# Antibody variants against a Bacteroidota response regulator

Target, a response regulator from Bacteroidota: MEKRILIFDDDVTILDIMEYVLEDKGWKVFISNQSNNAIEKVTSIMPCIIIMDYNIPDIGGVNAIKNIKKQKELQHIPIVLFSAHADIKKLATDAQADAYLSKPFDLGNLYKTLEQLSKNN

Starting antibody Fv, with heavy (HC) and light (LC) chains each numbered sequentially: VH: QVQLVQSGAEVKKPGASVKVSCKASGYGSSGISINWMRQAPGQGLEWMGWIEPSEDDTTYADKFQGRVTFTLDTSISTAYMELSRLRSDDTAVYYCARPEVEEGALLLLYWGQGTLVTVSS VL: DVVMTQSPLSLPVTLGQPASISCRSSQSLVNYKGYTFLHWYLQKPGQSPQLLIYLVSNRLSGVPDRFSGSGSGTDFTLKISRVEAEDVGVYYCMQLLINSVTFGQGTKLEIK

Co-folded model of the target and the binder:
């Protein structure tokens, strides 16, 4: 079964390094640089995990997460809130994200977070 | 702030083994991905290998294959490097360093303080 | 495997004068997306190495602007426009890939 991950972020350099480190662990990486079509994008890909940047353009990461979680067909997909924001734990809770990842992040924390979310599927 | 604190200096005889610890602390320290390096007196840095938390992934540099073992205790955020069958030319300062994604790049930003291992008869 | 070769290995410099350090790799360090994973570290006397320049030319936050990096493919250069006493130490070029790290031999910068 193909391990698919969808990343919402508009920072090309972050997307490129994330793809490199995730492909090393066997992920097939999909990207979106905006949030206004998040439901359509998630539906067309059906990823195993979503990484959602807090500052993603248009409706923003928190609203995108909430919109995805409202869809019965999509609400099972784990979502990681990704941000440099000091209150990321509270923001992730308020958004109903399944995990969070602080910027900057260590590589081990990224891999552990994804491994834990994959096991809970 | 992330800190990497290594165990203290050691004096060993040829043929013995040494085990150096590297404890990560601070924000984002729950996952451990560690590179090990060493530096003989007056010499350059030499990479020994890399350990990831996921699936006990390890990579040993060819020079050390068969003599070095990396382990992790993720419950206390501590990595270990054990080098066996010590020789006098294993006298060096041993460093741990953590790969981190910052500024859209994979970097070794945080290094331990170093552990001097002296091998003498 | 990749071999990285620095020159010079010893660099005595007069205070206030420029310094230049060369690093060559045995093969291209450019990945399929056009990124070059070449970094420069300084190890000051008695200290752990510290990052100065990442991805060829980007200064890490807090690094003085007298440091600059350049190069492409297999040839890279670190420059210091005006050497200060605090710049003394050993400079390393380094390639960092997942599960693979390669250092140059180091360049020892001293004030003469």
């Amino acid at each position: 079964m193909e391990k698919r991950i969808l990343i919402f972020d508009d920072d090309v350099t972050i997307l490129d390094i994330m793809e490199y480190v995730l492909e090393d662990k066997g992920w097939k990486v999909f990207i979106s640089n905006q949030s206004n079509n998040a439901i359509e994008k998630v539906t067309s890909i059906m990823p195993c995990i979503i990484i959602m940047d807090y500052n993603i353009p248009d409706i923003g990461g928190v609203n995108a997460i909430k919109n995805i979680k409202k869809q019965k067909e999509l609400q099972h997909i784990p979502i990681v809130l990704f941000s440099a924001h000091a209150d990321i734990k509270k923001l992730a809770t308020d958004a109903q994200a399944d995990a969070y990842l602080s910027k900057p992040f260590d590589l081990g924390n990224l891999y552990k977070t994804l491994e834990q979310l994959s096991k809970n599927n | 702030q992330v800190q990497l604190v290594q165990s203290g200096a050691e004096v060993k005889k040829p043929g013995a083994s040494v085990k150096v610890s590297c404890k990560a602390s601070g924000y984002g320290s729950s996952g451990i991905s560690i590179n090990w390096m060493r530096q003989a007196p007056g010499q350059g840095l030499e990479w020994m290998g890399w350990i990831e938390p996921s699936e006990d992934d390890t990579t040993y540099a060819d020079k050390f294959q068969g003599r070095v073992t990396f382990t992790l205790d993720t419950s206390i955020s501590t990595a270990y490097m054990e080098l066996s069958r010590l020789r006098s030319d294993d006298t060096a300062v041993y460093y741990c360093a953590r790969p981190e994604v910052e500024e859209g790049a994979l970097l070794l930003l945080y290094w331990g303080q170093g552990t001097l291992v002296t091998v003498s008869s | 495997d990749v071999v990285m070769t620095q020159s010079p290995l010893s660099l005595p410099v007069t205070l206030g004068q420029p310094a230049s350090i060369s690093c060559r790799s045995s093969q291209s360090l450019v990945n399929y997306k056009g990124y070059t994973f070449l970094h420069w570290y300084l190890q000051k006397p008695g200290q752990s190495p510290q990052l100065l320049i990442y991805l060829v030319s980007n200064r890490l936050s807090g690094v003085p602007d007298r440091f600059s990096g350049s190069g492409s493919g297999t040839d890279f250069t670190l420059k210091i426009s005006r050497v200060e006493a605090e710049d003394v130490g050993v400079y390393y070029c380094m390639q960092l890939l997942i599960n693979s790290v390669t250092f140059g031999q180091g360049t020892k910068l001293e004030i003469k």

All structures and binding effects here are computed predictions, and experiments might show otherwise.

## Trial 1: LC L97->I/I98->L

What does swapping these CDR-L3 isomers do?

Prediction: Computed binding goes down. LC I98 lies against target Y20, V21 and D24, while LC L97 only grazes Y20. Shifting the branch points may spoil that fit, but the variant cannot be placed reliably. The start remains the running best.

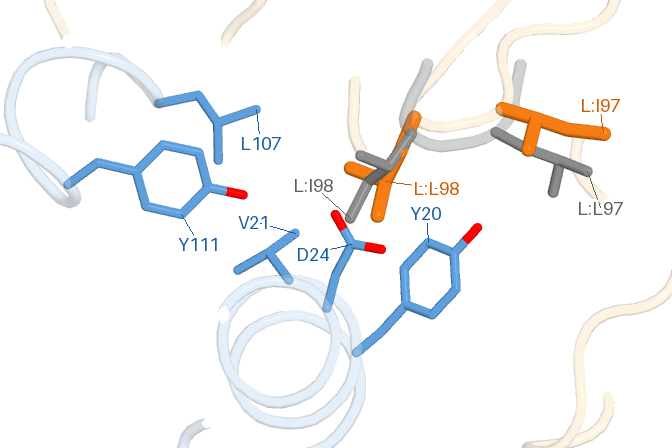
LC L97->I/I98->L near target Y20, V21 and D24, with old side chains gray, new ones orange and target residues blue. Here and below, any dashes link polar atoms that lie close in one sampled model; the text goes by what most predictions agree on, which may be fewer bonds.

## Trial 2: HC E55->D/P99->D

How do aspartates fare in CDR-H2 and CDR-H3?

Prediction: Computed binding drops sharply, leaving no dependable pose. HC E55 only brushes target E115, but HC P99 meets target L107 through packing and a backbone hydrogen bond. A charge beside that leucine is plausibly costly.

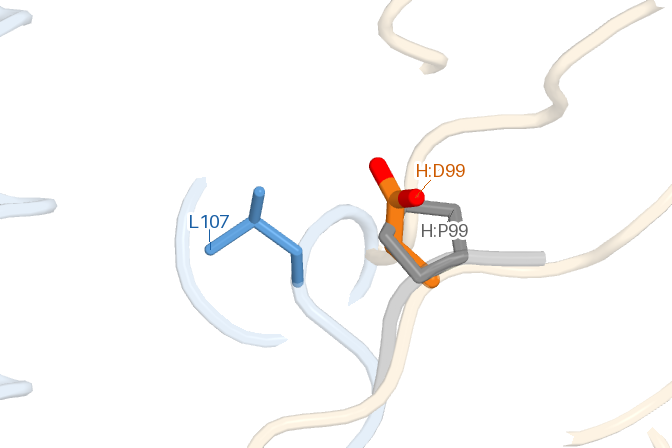
HC P99->D overlaid on the earlier pose, beside target L107.

## Trial 3: HC G28->K/P53->Y

What follows from enlarging these CDR-H1 and CDR-H2 residues?

Prediction: The pair is predicted to be very harmful. HC G28 skirts target D106 and N109, and HC P53 rests on target G108. Packing against glycine means approaching the backbone, perhaps too closely for tyrosine, though the new contacts are uncertain.

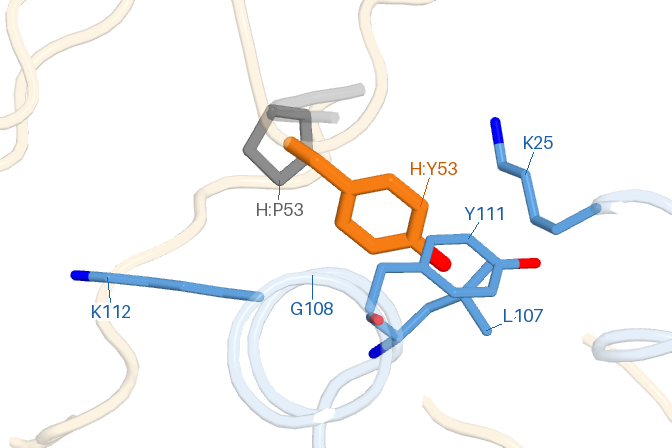
HC P53->Y overlaid on the earlier pose, near target G108, Y111 and K112.

## Trial 4: HC Y27->N/G104->M

What if CDR-H1 loses a ring and CDR-H3 gains a methionine?

Prediction: The variant is predicted to bind much more weakly, with no settled placement. HC Y27 has no consistent partner here, while HC G104 lies just off target T13, I14 and I17. Methionine might crowd them, or either change might reshape its loop.

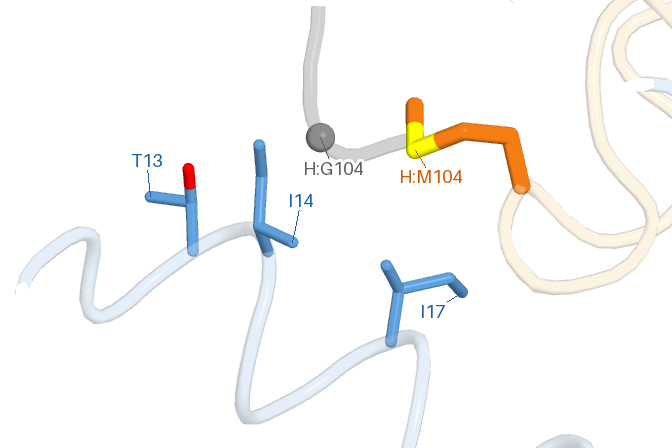
HC G104->M overlaid on the earlier pose, near target T13, I14 and I17.

## Trial 5: HC G31->N/E52->T

How do neutral polar residues fare at these CDR-H1 and CDR-H2 positions?

Prediction: Together they are predicted to be very damaging. HC G31 lightly touches target D106, G108, N109 and K112, and HC E52 leans on target Y111. Threonine may be too short to replace glutamate, but without a reliable pose, blame stays unassigned.

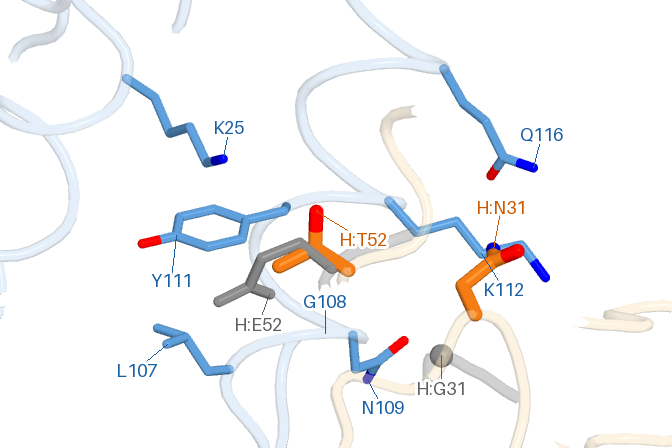
HC G31->N/E52->T overlaid on the earlier pose, near target K25, N109, Y111 and K112.

## Trial 6: LC K33->H/Y35->K

What happens when CDR-L1's lysine moves two places along?

Prediction: Computed binding falls steeply, and the pose becomes uncertain. LC K33 forms salt bridges with target D16 and E19, and LC Y35 hydrogen-bonds to D16. Mostly neutral histidine probably forfeits the bridges, and the new lysine apparently cannot compensate.

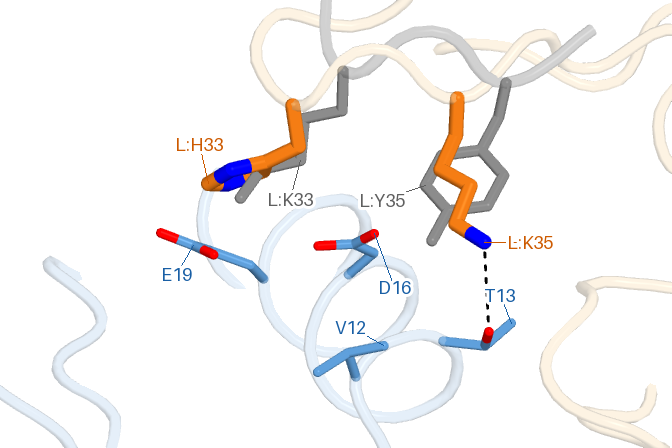
LC K33->H/Y35->K near target D16 and E19.

## Trial 7: HC E52->D/R98->I

What comes of a shorter CDR-H2 acid and a nonpolar CDR-H3 residue?

Prediction: Much weaker binding is predicted, with no clear pose. Isoleucine cannot keep HC R98's salt bridge to target D106, and aspartate may not reach target Y111 as HC E52 does. Either loss could matter.

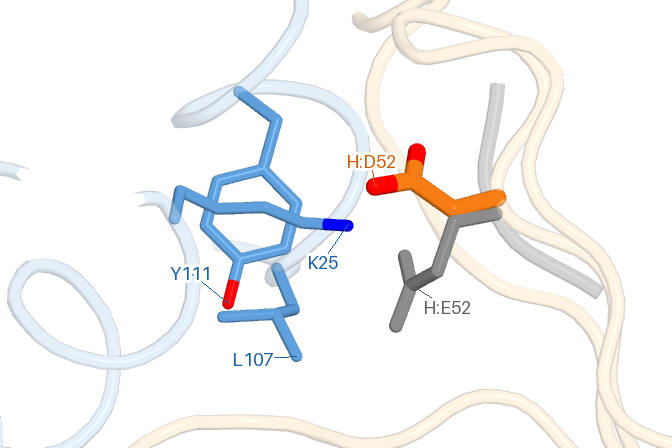
HC E52->D overlaid on the earlier pose, near target K25, L107 and Y111.

## Trial 8: HC G31->N/P99->L

What if the CDR-H1 asparagine comes with a CDR-H3 leucine?

Prediction: The variant is predicted to bind more tightly and becomes the running best. Where glycine made only glancing contact, HC N31 packs against target N109 and K112 and hydrogen-bonds to N109 through backbone and side chain. HC L99 keeps proline's backbone bond and packing with target L107, suiting that nonpolar spot.

Elsewhere, HC S33 and E55 gain hydrogen bonds to target D106 and E115 respectively, while HC E100 loses its packing with D106 and LC I98 its bond to target Y20. Neither change is isolated, but trial 5's setback now seems more likely to involve HC E52->T.

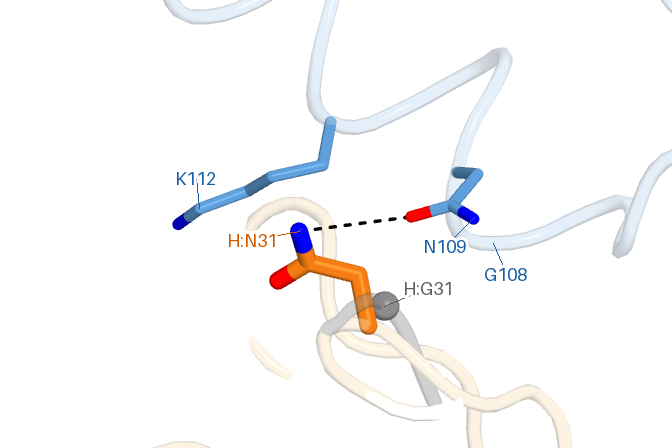
HC G31->N near target G108, N109 and K112.

## Trial 9: LC N31->H

What does histidine do at this CDR-L1 position?

Prediction: Computed binding goes up, and the change is kept. Asparagine had no stable contact, and histidine only grazes target Y20. Neighboring LC Y32, however, now packs against target E19 and Y20, suggesting an indirect benefit through loop positioning.

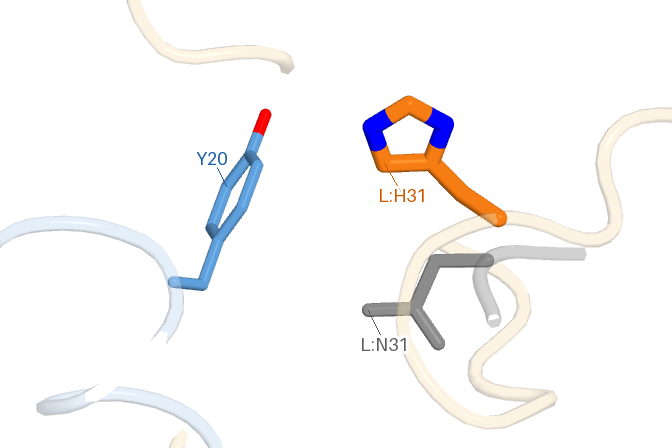
LC N31->H beside target Y20.

## Trial 10: HC S33->A/LC Y32->R

How do alanine in CDR-H1 and arginine in CDR-L1 fare?

Prediction: The pair is predicted to be advantageous and joins the running best. LC R32 retains tyrosine's packing with target E19 and Y20, and replaces a hydrogen bond to target E23 with salt bridges to E19 and E23. HC A33 gives up serine's side-chain bond to target D106, keeps the backbone one and packs against target L107. HC S54 also switches its hydrogen bond from target E115 to K25. Both charge matching and nonpolar packing may contribute.

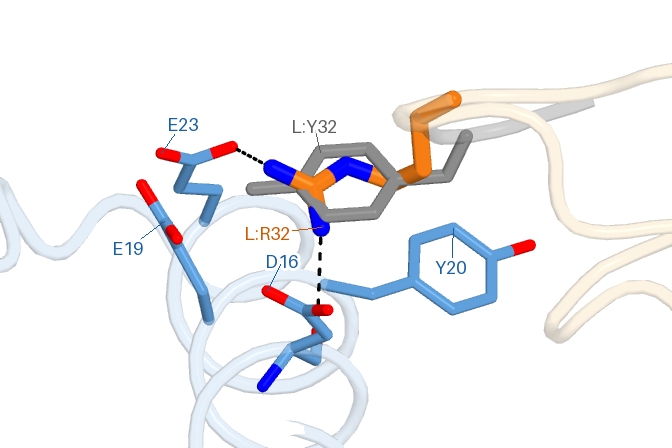
LC Y32->R near target E19, Y20 and E23.

## Trial 11: HC G28->R

What if arginine replaces this CDR-H1 glycine?

Prediction: The change is predicted to be very harmful, and the new contacts are unresolved. HC G28's backbone hydrogen-bonds to target N109 in the running best. A long, charged side chain may disturb that arrangement, consistent with lysine in trial 3.

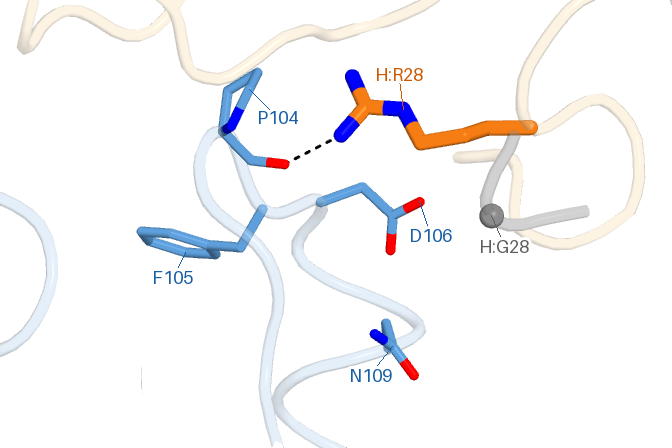
HC G28->R near target P104, D106 and N109.

## Trial 12: HC S54->A/G104->V

What do small nonpolar replacements in CDR-H2 and CDR-H3 bring?

Prediction: Computed binding goes far down, without a trustworthy pose. Alanine lacks the hydroxyl with which HC S54 bonds to target K25. Valine, like methionine earlier, may be too bulky where HC G104 skims target T13 and I17.

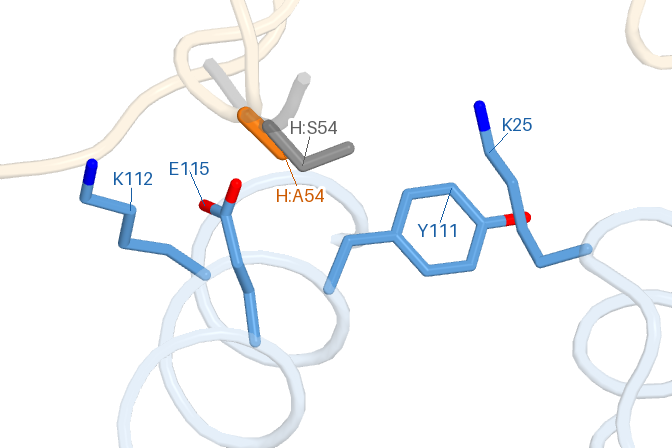
HC S54->A near target K25, Y111 and E115.

## Trial 13: HC I32->T/P53->I

How do these branched replacements in CDR-H1 and CDR-H2 fare?

Prediction: They are predicted to be highly damaging. HC I32 scarcely meets the target, whereas HC P53 fits against target G108 and K112. Both may support loop shape, though the variant's placement is too uncertain to tell.

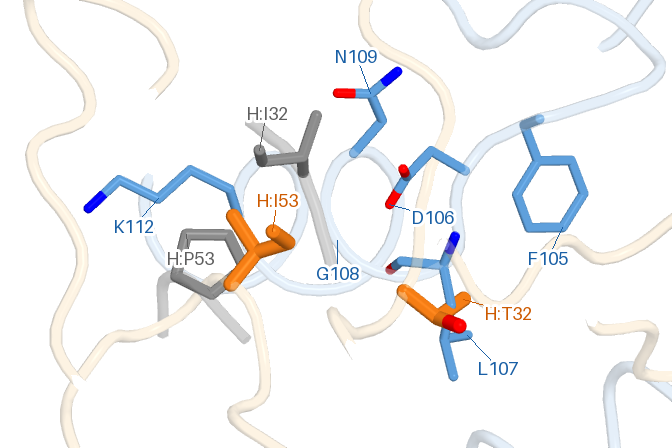
HC I32->T/P53->I overlaid on the earlier pose, near target D106, G108 and K112.

## Trial 14: HC S30->D/S54->R

What happens when charges replace serines in CDR-H1 and CDR-H2?

Prediction: The variant is predicted to bind far more weakly and has no definite pose. HC S30 only brushes target N109, but HC S54 nestles among target K25, Y111 and E115. Arginine could crowd that site and repel K25.

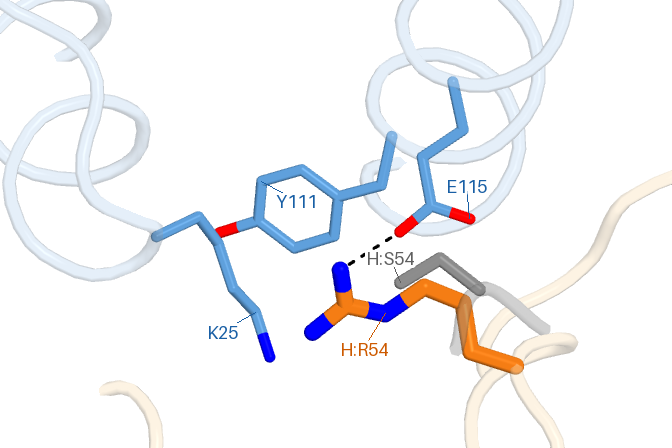
HC S54->R near target K25, Y111 and E115.

## Trial 15: HC Y27->R/L106->F

What if CDR-H1 loses an aromatic ring while CDR-H3 gains one?

Prediction: Computed binding declines greatly. In the running best, HC Y27 covers target S102 and P104, and HC L106 meets target Y20 and V21. Either replacement could upset that packing, but no reliable structure shows how.

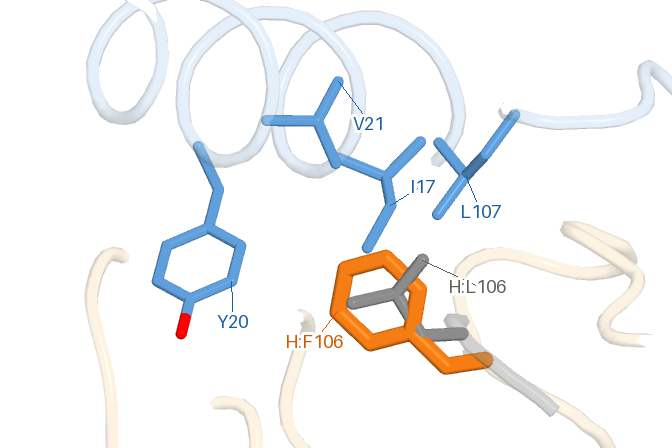
HC L106->F near target I17, Y20, V21 and L107.

## Trial 16: HC A105->L

What does a larger nonpolar residue do here in CDR-H3?

Prediction: It is predicted to be severely damaging, leaving the pose unclear. HC A105 just reaches target I17. Leucine would suit that partner chemically, so the likelier problem is space or loop shape: light contact need not mean spare room.

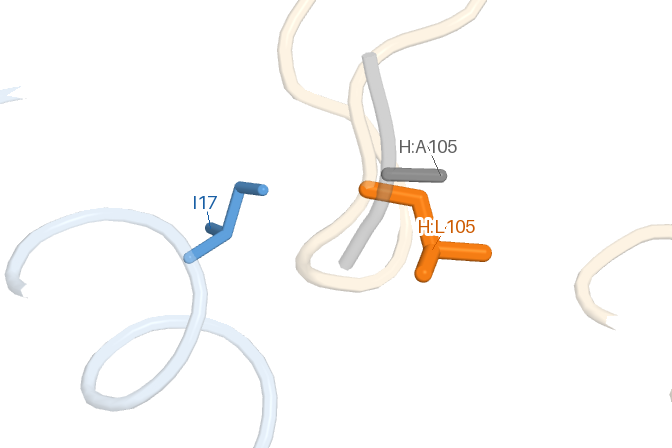
HC A105->L beside target I17.

## Trial 17: HC L99->W/LC I98->V

What results from enlarging a CDR-H3 residue and trimming one in CDR-L3?

Prediction: The variant is predicted to bind much more weakly. HC W99 still touches target L107 but loses the backbone hydrogen bond. LC V98 keeps target Y20 and D24 but loses V21 and L107. HC L106 and LC R32 also stop packing against Y20, and HC S54 loses its bond to target K25. Tryptophan may displace the backbone while valine leaves a gap.

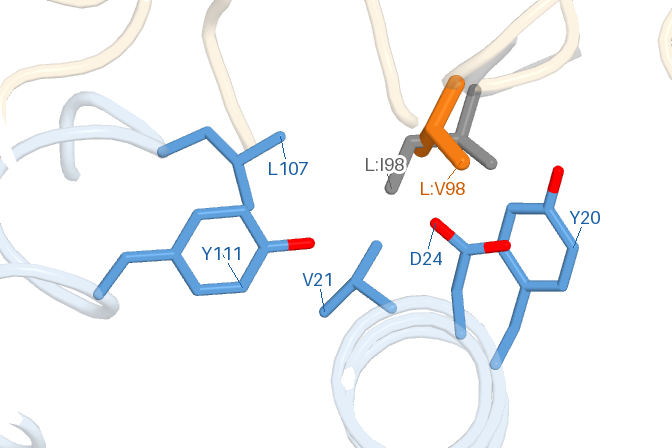
LC I98->V near target Y20, V21, D24 and L107.

## HC G31->N/S33->A/P99->L with LC N31->H/Y32->R

The overall best carries the changes from trials 8, 9 and 10 and is predicted to bind far more tightly than the start.

Final sequence: VH: QVQLVQSGAEVKKPGASVKVSCKASGYGSSNIAINWMRQAPGQGLEWMGWIEPSEDDTTYADKFQGRVTFTLDTSISTAYMELSRLRSDDTAVYYCARLEVEEGALLLLYWGQGTLVTVSS VL: DVVMTQSPLSLPVTLGQPASISCRSSQSLVHRKGYTFLHWYLQKPGQSPQLLIYLVSNRLSGVPDRFSGSGSGTDFTLKISRVEAEDVGVYYCMQLLINSVTFGQGTKLEIK

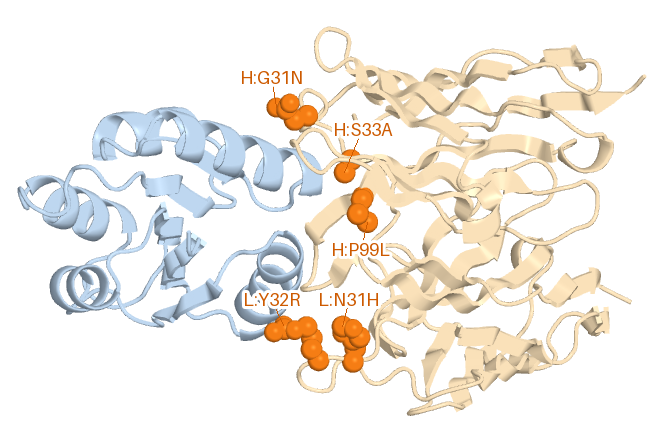
The final complex, with the target pale blue, the binder pale orange and side chains that differ from the start as orange spheres.

Along target residues 105 to 109, the predictions favor backbone hydrogen bonds from HC G28, N31, A33, L99 and V101, with HC R98 pairing with target D106. Around target Y20, V21 and L107, they favor medium-sized aliphatic side chains: HC L99, HC L106 and LC I98. The target's acidic D16, E19 and E23 are best matched by positive LC R32 and K33, supported by a hydrogen bond from LC Y35 and by LC H31 beside target Y20.

The predictions also favor keeping HC E52, P53 and S54 and avoiding added bulk at HC G28 and A105. On the less certain evidence of paired changes, they disfavor enlarging HC G104, placing an acid or a large ring at HC 99, and removing the salt bridges.